The target was the bacterial large ribosomal subunit protein uL10, a component of the ribosomal stalk.

Target sequence: MIKSEKEELIKELNEKFARAQTAIVAEFSKLNVETVTKLRKKFRDGKVDYKVLKNTLAKRAAKGTPVEVIAEDFVGPVAIAISYDDVVAPAKILTDFIKDLETIKVRSASVQGRRVNAEGVKALAKMPGLPELRAQLLGMLNQPAGKLVRTIAAPGSQLARVLQANVDKQQPK

The starting design was a 78-residue minibinder: SDKELYEIMIGFAILVLRMMQKKQPEGSKDYDEIEALIDLFILLENQVDEGEVNEEFVEQFMNAMRSLMRLARRIARQ

Folding the sequences together gives this model.
């Protein structure tokens, strides 16, 4: 790969790393085509961007992004799993795979720019994901109208806005 | 040196796989296998760059090359 192609790839990776909600670095050893194909499908189905990168390019691309906190872990046979919206999806998918493939080991993660170790990734995998949070929010909307209206209609209430995840700034309808 | 030889062979393998992939419909079985095989060669490339050329590396490299040759023969018959 010539120098100008490397610089374009680094720029594209940097833009992706800048958008990352969660990025997990994991070590992958003793894999074959069948296993890697299954991994790629599981991540694709879960809307997680799974990438095997040249470590030197990934380190350079991580500078100035939330992923920088785990750049030191781009060593050896590693891949990165990136989610741009669901904070817990990469952790859930990797944890499920590790149950079946003991040759996969989580090293670290960047969660919204904060470094998290392997134990923290296991804990993250147990948290409710975006589909579960959406279902919980819908359950709140189906409660008796008086209770829900009082909670949402309260002036200055930030709690209801946080629970809705996709609500813009003030002035709800 | 052994490092340079492996670097050359891995680089060539990835190039060949990307060329083969351009002829495959996205989402097809062959496309997905090419993606997976490129991943395996990139993992090997990182190990060579870092000096981890041991018996396990050689075994995994040989397995990846056999998979590449098998895939190339299958696609050439199309």

The site comprised a helical face of the target bearing Val33, Val36, Thr37, Arg40 and Arg44, together with neighbouring strands and loops around Val52 and Pro77. The binder lay against it chiefly through its second helix. All structures, and the effect of every swap, were predicted computationally rather than measured. Each design was built on the best so far, the incumbent, and compared with it.

The first design combined E35R and L43F. Binder Glu35 had formed a salt bridge with target Arg40, while Leu43 rested on the target's Val52, Pro77 and Val78. The pair amounted to a predicted downgrade in binding and was dropped. The phenylalanine reached additional target residues, Phe28, Leu31 and Ala79, but the new arginine placed a positive charge beside Arg40. Repulsion was a plausible cause, although the ring could also have contributed.

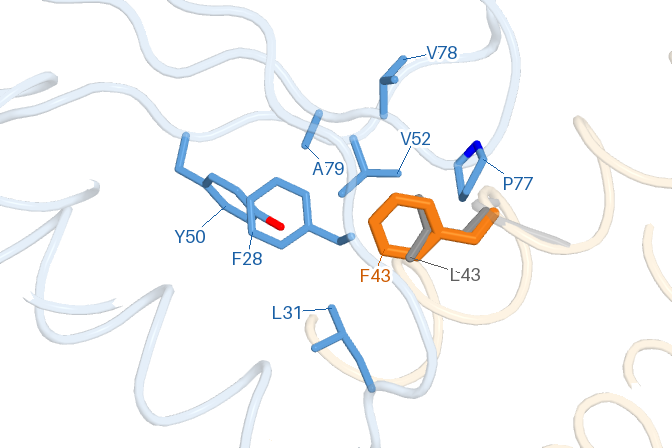
L43F near target Phe28, Leu31, Val52 and Pro77, with the old side chain gray, the new one orange and target residues blue. In every panel, a dashed line is a polar contact in that particular model; the text goes by what most predictions agree on, which may be fewer bonds.

Next came A36V and L40Y. Binder Ala36 had sat against the target's Val33, Val36 and Thr37, and Leu40 against its Leu31, Asn32, Val33 and Val36. According to the model, these swaps probably lowered affinity sharply, and neither was kept. No reliable binding arrangement emerged. Both added bulk where the helices met closely, so crowding was a reasonable inference.

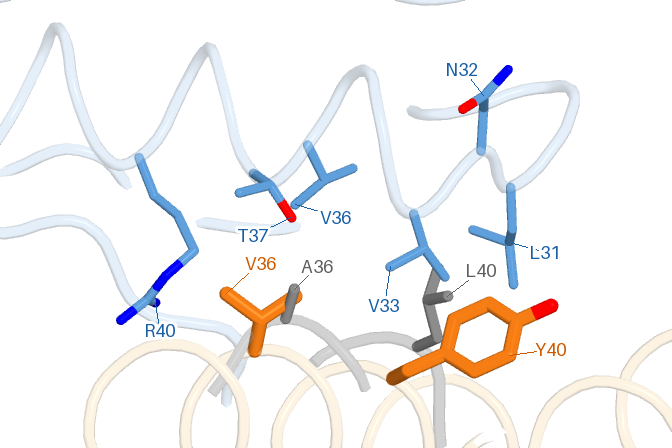
A36V and L40Y beside target Leu31, Val33, Val36 and Thr37.

The third design introduced I42L, where the isoleucine had touched target Val52 and Leu53, and L71M, away from the interface in the third helix. In the model the pair appeared to enhance binding, and it became the incumbent. Leu42 touched only Val52, Met71 made no stable contact, and binder Glu45 and Asn46 lost interactions with target Lys54. The contacts did not account for the gain.

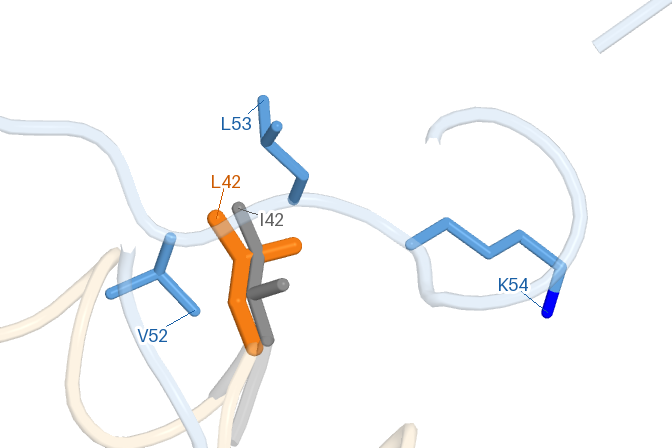
I42L beside target Val52, Leu53 and Lys54.

Q47M and E56L then replaced binder residues lying against target Pro77 and Lys30, respectively. They left the predicted interaction essentially alone, and the incumbent stood. Met47 still met Pro77, whereas Leu56 had no lasting contact, suggesting that neither original polar group was essential.

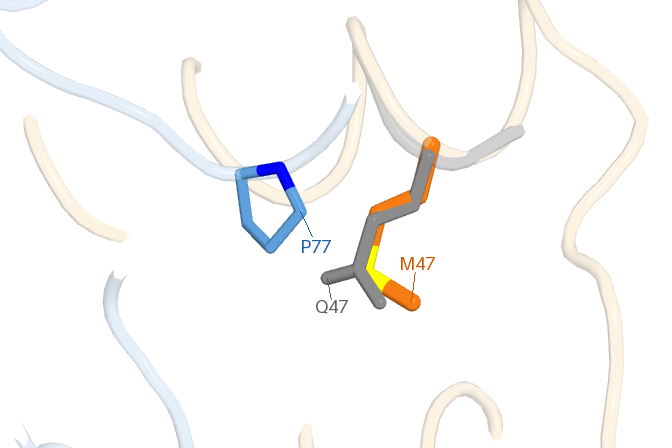
Q47M beside target Pro77.

In the fifth design, E35D shortened the acid paired with target Arg40, and E50L replaced a glutamate that touched target Val75 and hydrogen-bonded to Asn55 and the Gly76 backbone. Applied to the incumbent, the swaps were computed to be roughly neutral for binding and were not adopted. Asp35 preserved the salt bridge, Leu50 lay against Val75 and Gly76, and binder Glu56 gained a bridge to target Lys30. These contacts may have offset the lost hydrogen bonds.

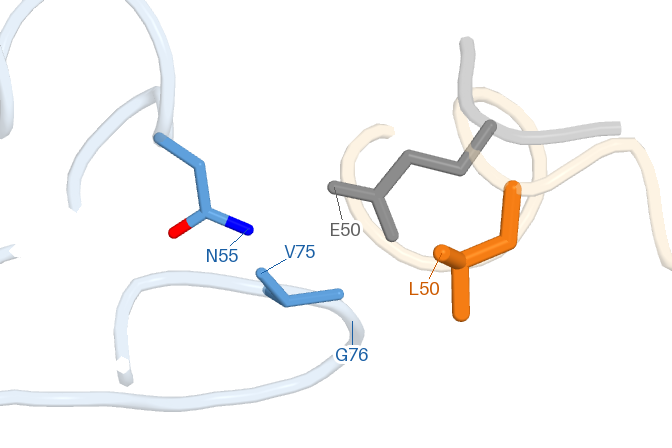
E50L with target Asn55, Val75 and Gly76.

E33L and E56D followed, altering glutamates that had touched target Val33 and Lys30, respectively. Together they represented a severe downgrade in predicted binding and were discarded. The model could not place this binder with confidence. Since position 56 had already tolerated leucine, suspicion fell more on position 33, although neither swap was tested alone.

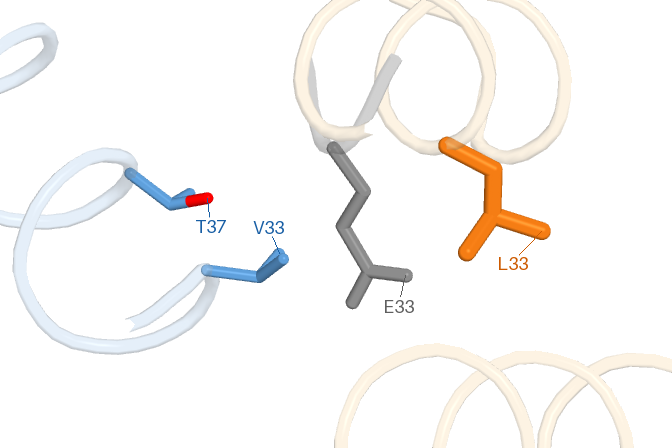
E33L, laid onto the earlier design's pose, near target Val33 and Thr37.

The seventh design paired E33M, again at the contact with target Val33, with E50D, at the hydrogen bonds to target Asn55 and Gly76. By the model's estimate, affinity probably fell, so the incumbent remained. Met33 still touched Val33, while the shorter Asp50 held only the bond to Gly76. Because position 50 had earlier given up both bonds without evident cost, the result pointed tentatively to a preference for glutamate over hydrophobic residues at 33.

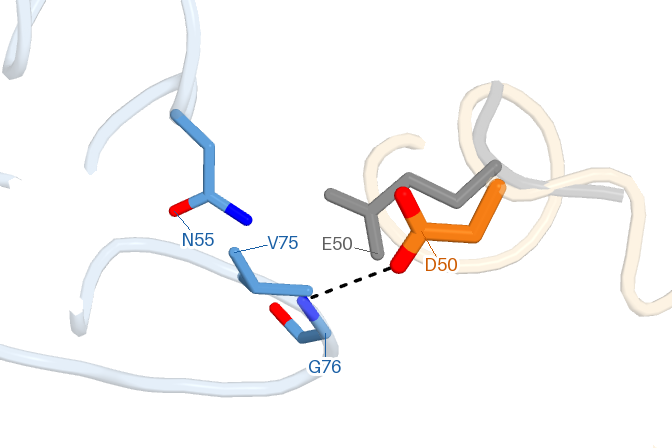
E50D with target Asn55, Val75 and Gly76.

I8R, in the first helix, and G51D, in the loop after the second, changed residues with no consistent target contact. As modelled, they appeared to improve binding, and both were carried forward. Neither new side chain engaged the target. Binder Glu56 gained a salt bridge to target Lys30, while Glu50 lost both hydrogen bonds. Any benefit was presumably indirect, perhaps through the binder's own conformation.

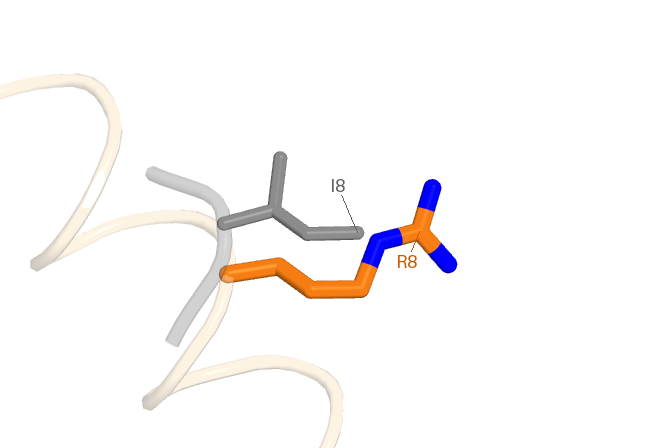
I8R, with no target residue close enough to be drawn.

The ninth design made L37I and L42F, at leucines touching target Val33 and Val52, respectively. The predicted interaction weakened greatly, and the pair was rejected. Both replacements kept their partners, but the binder shifted, losing the contact of its Ala36 with target Val33 and the bridge to Lys30. Branching near the backbone at 37, or a bulky ring at 42, may have disturbed the seating of the helix.

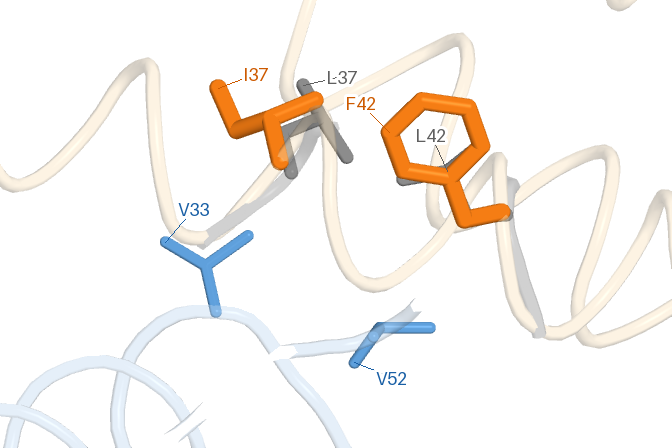
L37I and L42F beside target Val33 and Val52.

E52M was then combined with M62N. Binder Glu52, in the loop, had only grazed target Pro77, and Met62 had no regular target contact. On the incumbent, the swaps were predicted to favor binding, and both were retained. Met52 settled against target Gly76 and binder Glu50 recovered its hydrogen bonds, although Glu56 left target Lys30. A flexible nonpolar side chain plausibly suited this uncharged loop, but a contribution from Asn62, still off the interface, could not be excluded.

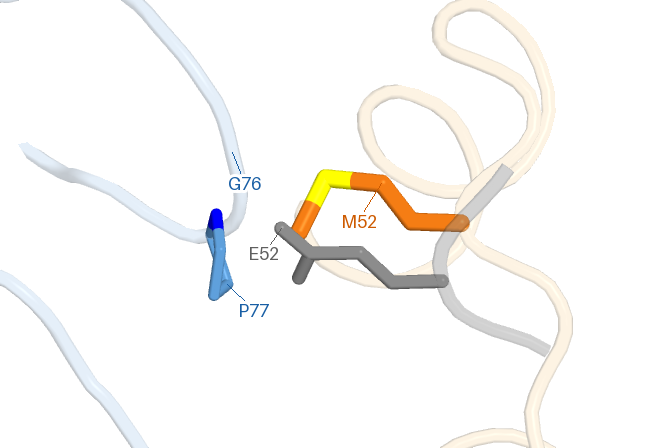
E52M beside target Gly76 and Pro77.

V16L and R77A altered the binder's first and third helices at positions lacking steady target contact. They were best regarded as neutral for predicted binding and were not kept. The replacements likewise stayed clear of the target, consistent with the lack of effect.

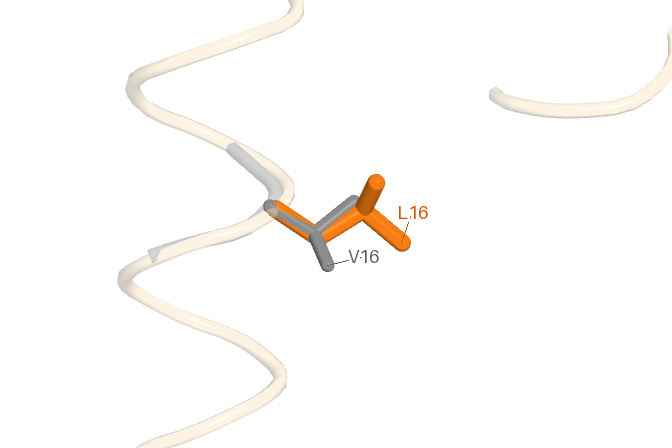
V16L, with no target residue near enough to be shown.

The twelfth design combined A36W, at the alanine facing target Val33, Val36 and Thr37, with D39E, at an aspartate that touched target Val36 and Val52 and bridged to Arg40. The model indicated that affinity probably dropped steeply, and the incumbent stood. No dependable complex was obtained. As with valine earlier, position 36 seemed to lack room for a larger residue, though the longer acid might also have fitted poorly.

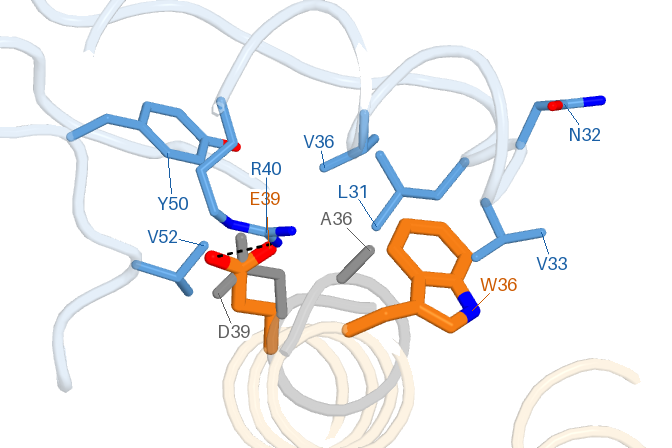
A36W and D39E near target Val33, Val36, Arg40 and Val52.

L40Q and L43H replaced two central leucines, the first lying on target Leu31, Asn32, Val33 and Val36, the second on target Phe28, Val52, Pro77 and Val78. The modelled pair appeared to impair binding severely and was set aside. Gln40 only brushed Leu31 and Val33, His43 lost Phe28, and binder residues 36, 37 and 39 each lost a contact, although Glu45 regained its bridge to target Lys54. Polar side chains probably matched this largely hydrophobic surface poorly.

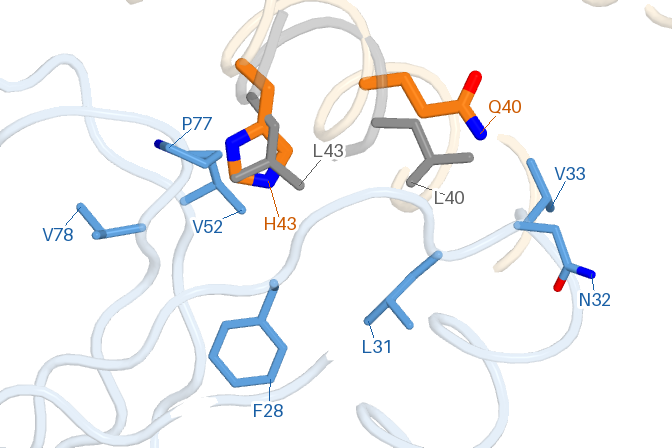
L40Q and L43H near target Phe28, Leu31, Val33, Val52 and Pro77.

K3Q changed a lysine away from the interface, and the accompanying Q47V replaced the glutamine on target Pro77. The computed interaction was about the same, so neither was adopted. Val47 kept the proline contact, as methionine had, while binder Met52 slipped off target Gly76. Position 47 thus seemed permissive.

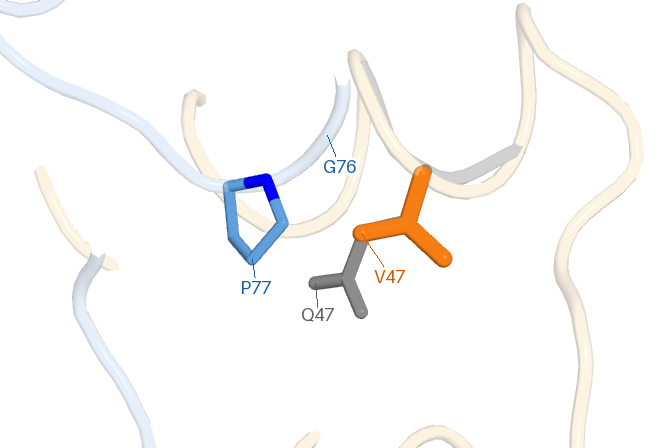
Q47V beside target Gly76 and Pro77.

Y31W and M65R involved binder residues in the second and third helices that made no sustained target contact. Added to the incumbent, they were neutral for predicted binding and were not retained. Neither replacement engaged the target, which probably explained the tolerance.

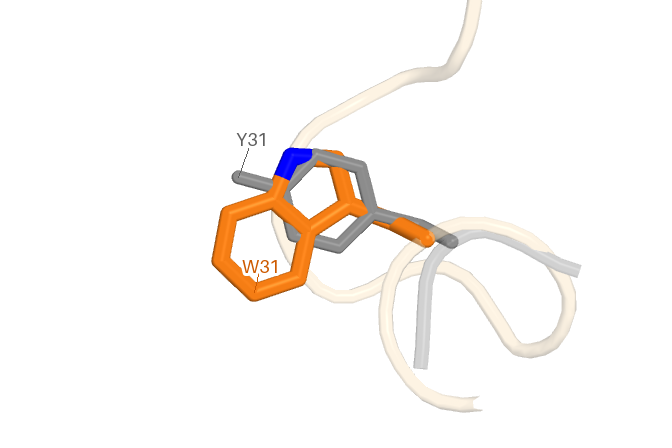
Y31W, with no target residue within drawing range.

The sixteenth design repeated E35D, opposite target Arg40, alongside E50A, which removed the glutamate bonded to target Asn55 and Gly76. This counted as a neutral change in modelled binding, and the incumbent stayed. Asp35 again held its salt bridge, while Ala50 scarcely reached target Val75 and Gly76. Binder Met52 moved from Gly76 to Pro77, and Asp32 lost its bridge to target Arg44. The hydrogen bonds at position 50 again appeared dispensable.

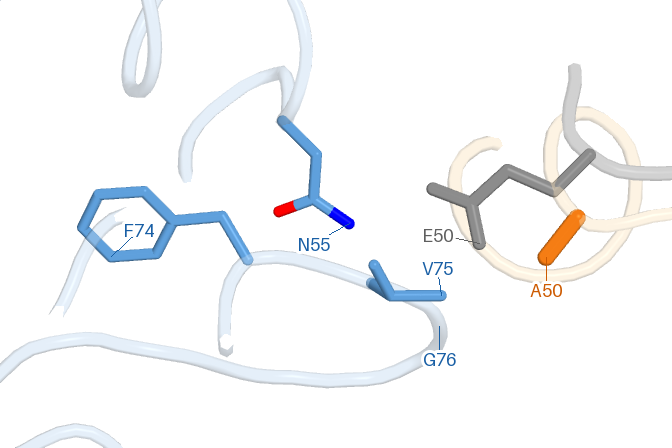
E50A with target Asn55, Phe74, Val75 and Gly76.

The best design overall was the tenth, carrying I8R, I42L, G51D, E52M, M62N and L71M. Its interface was confidently modelled, and its predicted binding was far better than that of the starting design.

Final sequence: SDKELYERMIGFAILVLRMMQKKQPEGSKDYDEIEALIDLFLLLENQVDEDMVNEEFVEQFNNAMRSLMRMARRIARQ

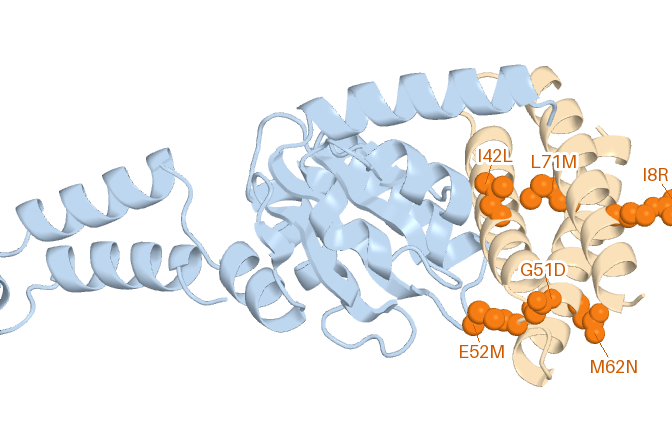
The final complex, with the target pale blue, the binder pale orange and side chains differing from the start shown as orange spheres.

Although the swaps were only tested in pairs, the predictions favored a binder whose second helix fitted closely against the target's valine-rich surface. That meant a small alanine at binder position 36, leucines at 37 and 40 against target Val33, and leucines at 42 and 43 against target Val52. Target Arg40 was best met by Asp39 and either acid at 35, and glutamate was the safest choice at 33. Binder Asn46 bonded to the backbone of target Leu53 and Asn55 but was never varied. At the periphery, methionine at binder position 52 accompanied a gain, while 47 and 50 accepted several side chains. The predictions argued against extra bulk at 36, aromatic or polar replacements for the central leucines, branching near the backbone at 37, hydrophobic residues at 33 and a positive charge facing target Arg40.